# Editing an antibody Fv against the glutaredoxin-like protein NrdH

The surface this antibody covers on *Microbacterium* NrdH is made of loops and the neighboring stretches of helix, with charged, polar and nonpolar side chains close together. All structures and outcomes here come from computation, and none has been checked by experiment.

Target sequence: MSLPSHLTAPPSGDITVWTKPSCVQCTAVKRRLTEAGVPFTERDLTAEEHESDLEYFRKLGYRSAPITAHGAVAVPGFVPAEIDRIIAAWRAEKDAEVGA

Starting Fv: VH: EVQLQQSGPELVQPGASVKISCKTSGYTFTDYTMHWVKQSHGKSLEWIGGINPKKGIASYKQSFKDKATLTVDKSSSTAYMELNSLTSEDSAVYYCATTNLQYWGQGTLVTVSA VL: DILLTQSPAILSVSPGERVSFSCRASQSVGNKLHWFQQRINGSPRLLIEYARLHPSGIPSRFSGSGSGTDFTLTINSVESEDIADYYCQQSKEYPLTFGSGTKLEIK

Co-folded model of the target and the binder:
Amino acid sequence: MSLPSHLTAPPSGDITVWTKPSCVQCTAVKRRLTEAGVPFTERDLTAEEHESDLEYFRKLGYRSAPITAHGAVAVPGFVPAEIDRIIAAWRAEKDAEVGA
Amino acid sequence: EVQLQQSGPELVQPGASVKISCKTSGYTFTDYTMHWVKQSHGKSLEWIGGINPKKGIASYKQSFKDKATLTVDKSSSTAYMELNSLTSEDSAVYYCATTNLQYWGQGTLVTVSA
Amino acid sequence: DILLTQSPAILSVSPGERVSFSCRASQSVGNKLHWFQQRINGSPRLLIEYARLHPSGIPSRFSGSGSGTDFTLTINSVESEDIADYYCQQSKEYPLTFGSGTKLEIK
């Protein structure tokens, strides 16, 4: 289930959602993140400028949008429990940055 | 789960009209264009048109502009296609499909009897 | 209208063989070329979208390649359940158009 650690962008602890046009599962992922108050960057996996990212994911066995990535962790599809784990990990990271 | 359930087969006489329904569930009906596709027996697929369910605005392939009318009912999440002035050339299976043709109905067979 | 030409009309192969389907567009469609499978008495099933991307649940033996006007669908190792008609479809512009199809037969 884990993707390899290196993603193209963003390189930080921010969340990226790789999407495609007219995608029901992509909308579901974005809605869950938005309702949790978690920011993310959206990138179109079908855009020509992201062809190297698509090939990268395909080599790793991830060939379908959406892909939700945070650091070394990525989730293909809409799997609520896995998206919630990404949300929890992001929050824990942000809490540690504030100096709890 | 996304589901598109079409109305049942139609056996009709030449000159009649038929209205096919496509009831949807499992996604936000108004967010995605509903497309309609014709397939005559043993032949390829032919796009008829698509309708934006939010605005109720349809686009048609030119050859179908006087044949087909696309409508929606937002309250029931149902799309409709009406075919008028039927001839034997209209005998085909008709599909509804949405989300860039990812999800398809089961098809509705229309047979125009001689 | 954008014409999609598929060749050959029929492919006949043995199980386990690699097979490729060709689709040529009359003008560039970029990567807006999609592939469908249709088994007998079934609805079309989206196999490949945007030339190379898989919808969820599509077996990894299917792959797509190409851009612009020349596109290929490949089945890495054909299985008996792959007996079907295969169509390409473009979404660059309305009207949406489909190729005439290639029938896959298994010996």

Binder residues carry the prefix H: for the heavy chain or L: for the light chain, and target residues have no prefix. Numbering runs sequentially along each chain rather than following an antibody scheme. Each variant is built on and compared with the incumbent, the best design so far.

## H:T99->A

H:T99, in CDR-H3, only grazes S22 and V24. What happens when it shrinks to alanine?

Result: The variant ranks better and becomes the incumbent. Alanine grazes the same residues, while H:Y103 now rests against V24. Removing the branched side chain may let its neighbors settle closer to the target.

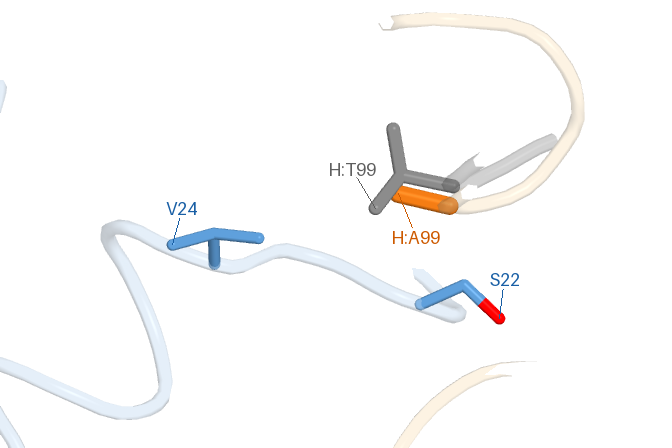
H:T99->A near S22 and V24, with the old side chain gray, the new one orange and target residues blue. In every panel, a dashed line is a polar contact in that particular model; the text goes by what most predictions agree on, which may be fewer bonds.

## H:T28->S

In CDR-H1, H:T28 makes marginal contact with R31. How does serine, one methyl group smaller, compare?

Result: The edit is predicted to be harmless but no help, so the incumbent stays. Serine has no persistent target contact, and framework residue H:V2 loses its contact with V24. Neither contact seems to count for much.

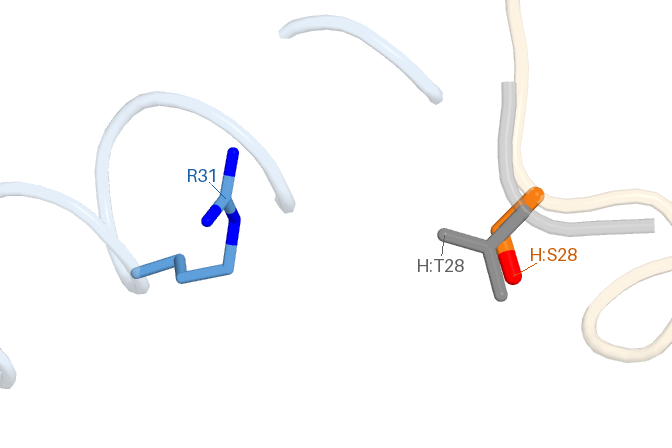
H:T28->S beside R31.

## L:L53->K

L:L53, in CDR-L2, lies against K20. What does a lysine do in its place?

Result: It underperforms badly in silico and is dropped. The model cannot place this binder with confidence. A plausible cause is that a nonpolar partner for the hydrocarbon stem of K20 has been replaced by a like charge.

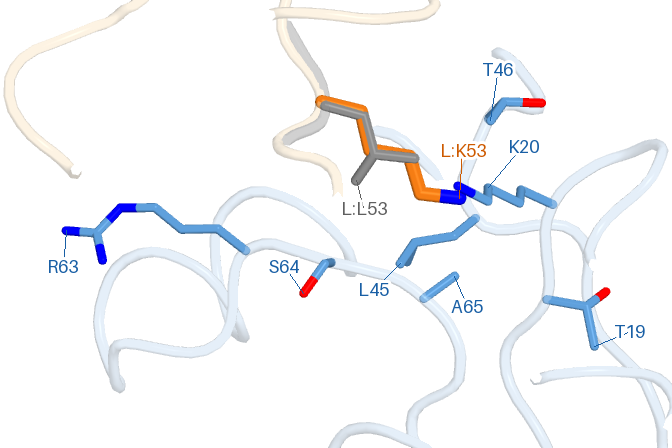
L:L53->K laid onto the earlier design's pose, among target residues including K20, L45, R63 and S64.

## H:A99->I

The incumbent's H:A99 sits just within reach of S22 and V24. How does the larger, nonpolar isoleucine fare?

Result: Isoleucine is predicted to destabilize the complex severely, and alanine stays. No reliable binding geometry emerges. Although V24 could suit a nonpolar partner, there is probably too little room for a bulky, branched one.

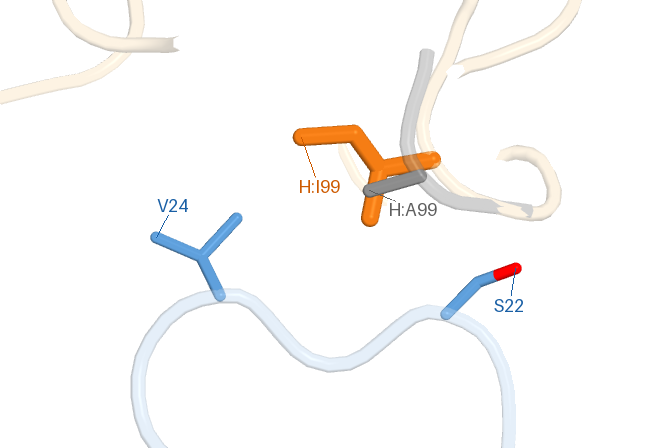
H:A99->I near S22 and V24.

## H:Y32->M

H:Y32, in CDR-H1, covers S22 and V24 and hydrogen-bonds to T27. What if flexible methionine replaces it?

Result: The two rank about equally, and tyrosine is kept. Methionine lacks the hydrogen bond but contacts C23 as well as S22 and V24. Covering this patch appears to matter more than having a ring.

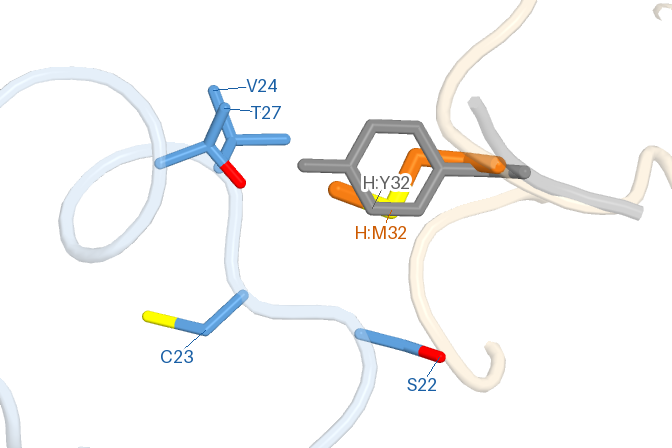
H:Y32->M with S22, C23, V24 and T27.

## H:D31->N

H:D31, also in CDR-H1, brushes T27. What follows from exchanging its carboxylate for a neutral amide?

Result: The exchange is computed to be unfavorable and is not carried forward. Asparagine makes no lasting target contact, and H:V2 leaves V24. These contacts explain little, since H:T28->S lost the same H:V2 contact without penalty. The negative charge may help at longer range, perhaps through R31.

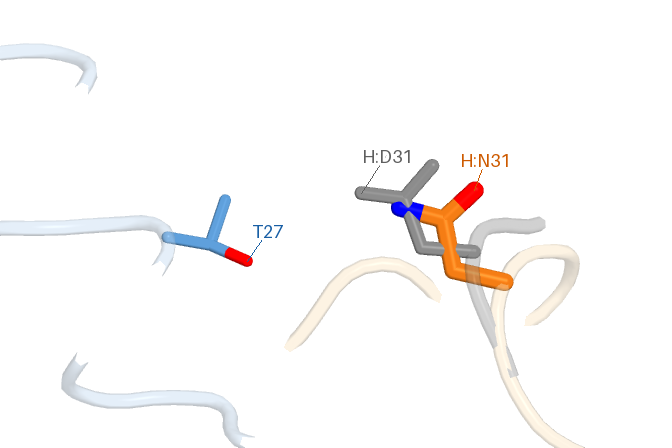
H:D31->N beside T27.

## H:Y32->F

Besides lying over S22 and V24, H:Y32 offers its hydroxyl to T27. How does the ring do without that hydroxyl?

Result: The edit is computed to be neutral, leaving the incumbent in place. Phenylalanine keeps the contacts with S22 and V24 and loses the hydrogen bond. Together with methionine, it suggests that this bond adds little.

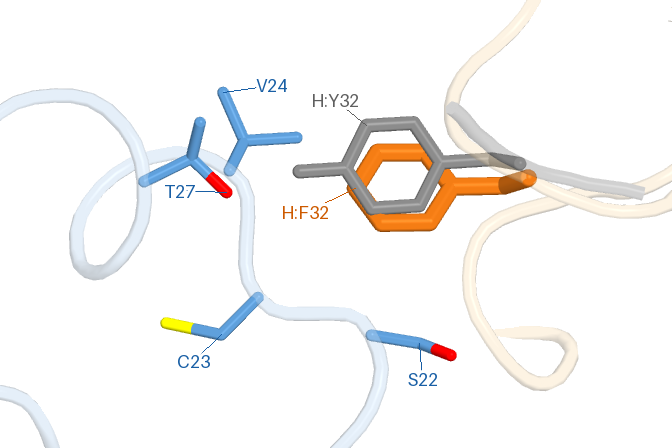
H:Y32->F with S22, C23, V24 and T27.

## H:N100->F

In the starting design, H:N100 of CDR-H3 sits against S22 and hydrogen-bonds to it. What does an aromatic ring do here?

Result: The variant ranks far worse and is set aside. Its position on the target becomes uncertain. Phenylalanine is both bulkier and unable to hydrogen-bond through its side chain, and this one variant cannot separate the two effects.

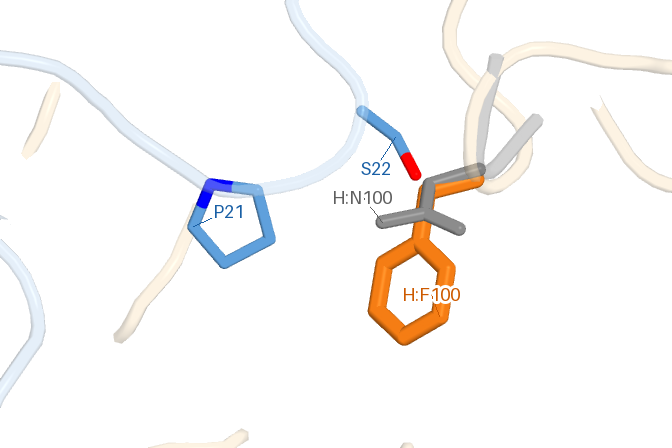
H:N100->F near P21 and S22.

## H:A99->N

H:A99 has only faint contact with S22 and V24. How does polar asparagine compare?

Result: Asparagine underperforms in silico, so alanine remains. Again the model finds no dependable placement. Threonine, isoleucine and asparagine differ in polarity, yet all trail alanine, which points to size as the main constraint.

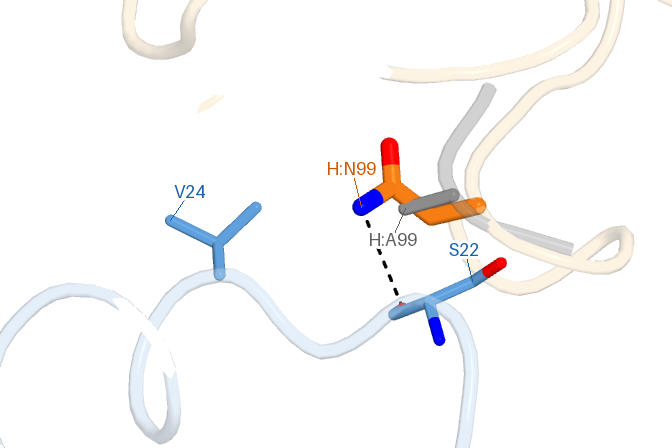
H:A99->N near S22 and V24.

## H:Y27->N

The ring of H:Y27, in CDR-H1, leans on V24. What happens with a shorter, polar asparagine?

Result: This edit is predicted to be harmful and is discarded. Asparagine has no steady hold on the target, H:V2 loses V24, and H:Y32 loses its hydrogen bond to T27. The ring probably both covers V24 and braces the surrounding binder residues.

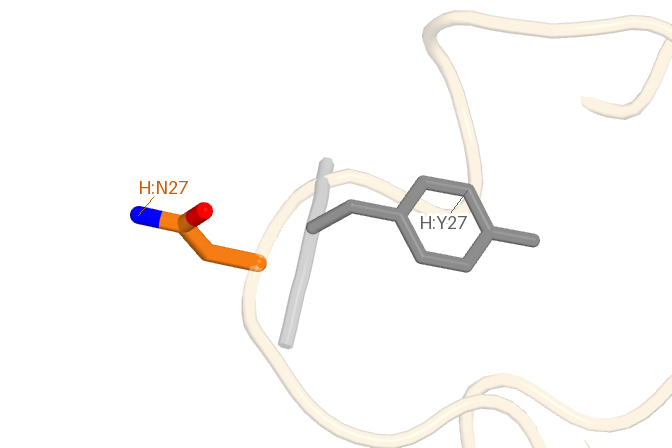
H:Y27->N, with the old binder laid onto the new pose and no target residue close enough to be drawn.

## H:Y27->G

What if the side chain of H:Y27, which contacts V24, is removed altogether?

Result: Glycine ranks worse, and tyrosine stays. The complex cannot be modelled with confidence. Both replacements fit a need for a large side chain beside V24, and glycine may also loosen the loop.

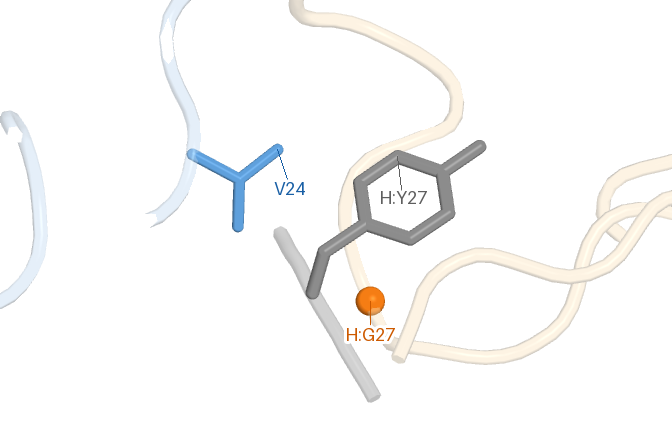
H:Y27->G beside V24.

## L:P55->A

L:P55, in CDR-L2, makes only glancing contact with S64. What does alanine do in place of the rigid proline?

Result: This variant outperforms the incumbent in silico and replaces it. Alanine touches S64 just as lightly, so the contacts do not explain the gain. A freer backbone might help the adjacent L:H54 sit against R63.

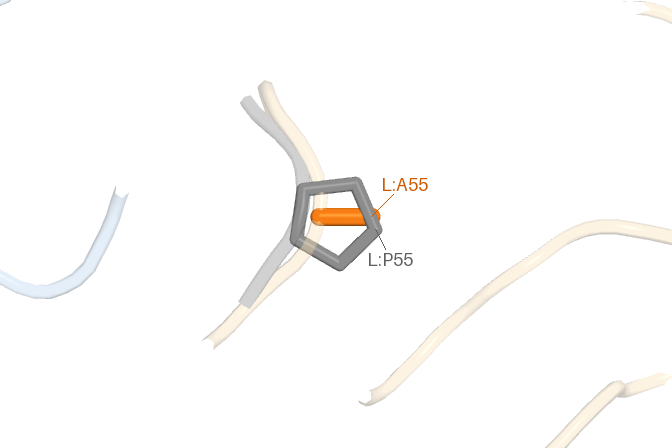
L:P55->A, with no target residue close enough to be drawn.

## H:Q102->E

In the incumbent, H:Q102 of CDR-H3 just reaches K20. How does glutamate, similar in shape but negatively charged, fare?

Result: Glutamate is predicted to stabilize the complex and joins both alanine edits in the new incumbent. It forms a salt bridge with K20, while H:Y32 gains contact with C23 and a hydrogen bond to its backbone. Charge pairing is the likely driver, and it may also draw the heavy chain closer.

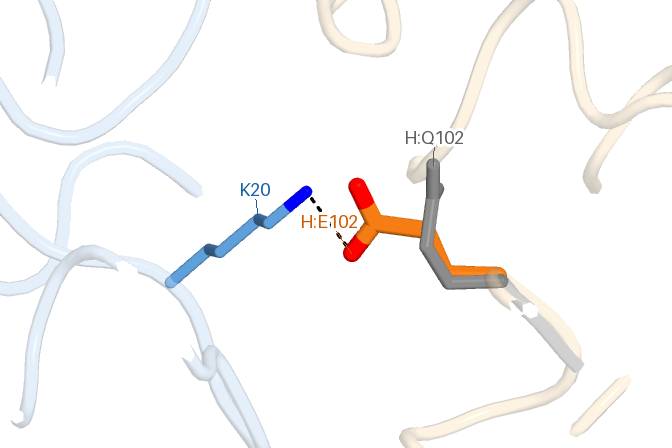
H:Q102->E beside K20.

## L:L53->R

L:L53 now nestles among K20, L45 and S64. What happens when arginine takes this spot?

Result: Arginine is computed to be strongly unfavorable, and leucine is retained. The new side chain does make contacts: hydrogen bonds to the backbones of L45 and T46, packing against T46 and L54, and a salt bridge with E51. The backbone of L:I58 also gains a hydrogen bond to R63.

However, the packing against K20 and S64 is gone. As with lysine, a long, positive side chain seems a poor fit beside K20, and the polar contacts found elsewhere apparently do not compensate.

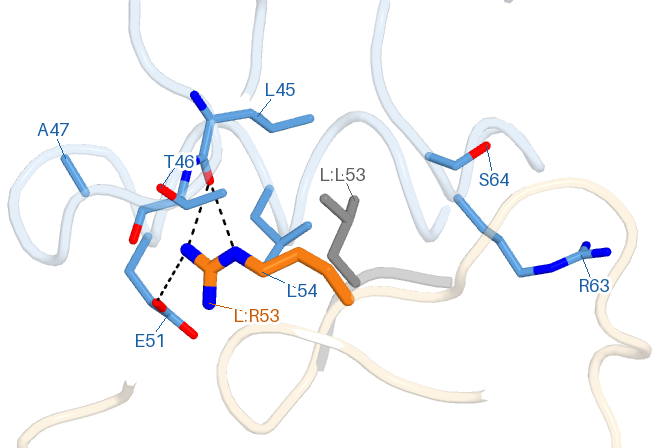
L:L53->R among target residues including L45, T46, E51 and L54.

## L:Y50->Q

L:Y50, in CDR-L2, spans P21 and T46. How does glutamine compare?

Result: Glutamine ranks worse, so the incumbent stands. It keeps T46 but loses P21. Aromatic rings stack well against proline, and a slender amide probably cannot supply the same surface.

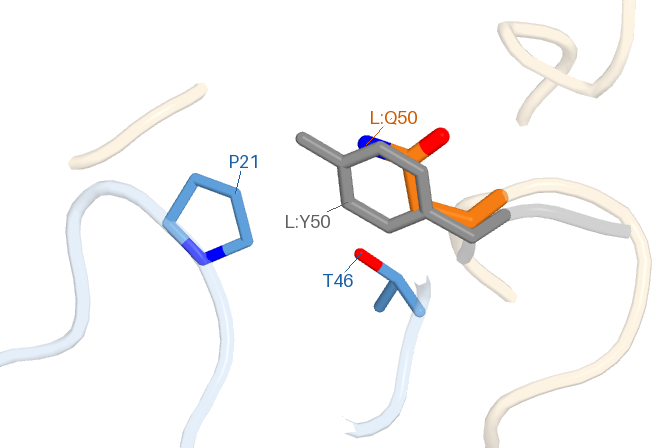
L:Y50->Q with P21 and T46.

## The final design

The overall best carries H:T99->A + H:Q102->E + L:P55->A. It ranks far better than the start, and its interface is predicted with confidence.

Final Fv: VH: EVQLQQSGPELVQPGASVKISCKTSGYTFTDYTMHWVKQSHGKSLEWIGGINPKKGIASYKQSFKDKATLTVDKSSSTAYMELNSLTSEDSAVYYCATANLEYWGQGTLVTVSA VL: DILLTQSPAILSVSPGERVSFSCRASQSVGNKLHWFQQRINGSPRLLIEYARLHASGIPSRFSGSGSGTDFTLTINSVESEDIADYYCQQSKEYPLTFGSGTKLEIK

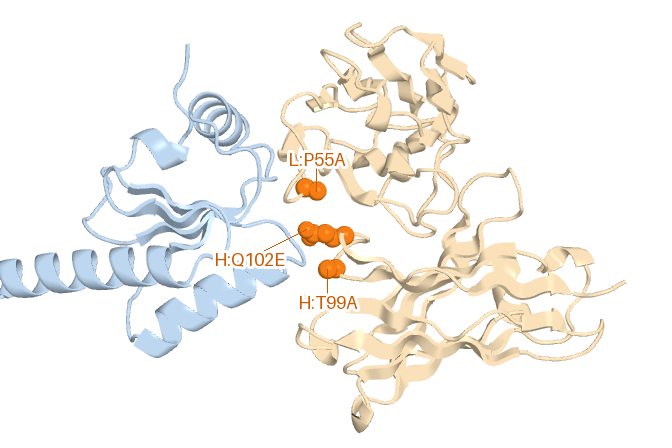
The final complex, with the target pale blue, the binder pale orange and the side chains that differ from the start as orange spheres.

## What does this target want from a binder?

Around K20, the predictions favor acidic partners, H:E102 and L:E49, alongside a nonpolar leucine at L:53. Around S22 and V24, they favor broad cover from H:Y27, H:Y103 and H:32, where tyrosine, phenylalanine and methionine serve about equally. They also prefer an aromatic L:Y50 over P21, a compact polar H:N100 against S22, aspartate at H:31, and alanine at H:99 and L:55.

The modelled interface further includes L:R52 paired with E51, and backbone hydrogen bonds from L:H54 to R63 and from L:N31 to T46. No variant tests these residues.

The predictions argue against positive charge at L:53, added bulk at H:99 or H:100, and trading the rings at H:27 and L:50 for smaller side chains.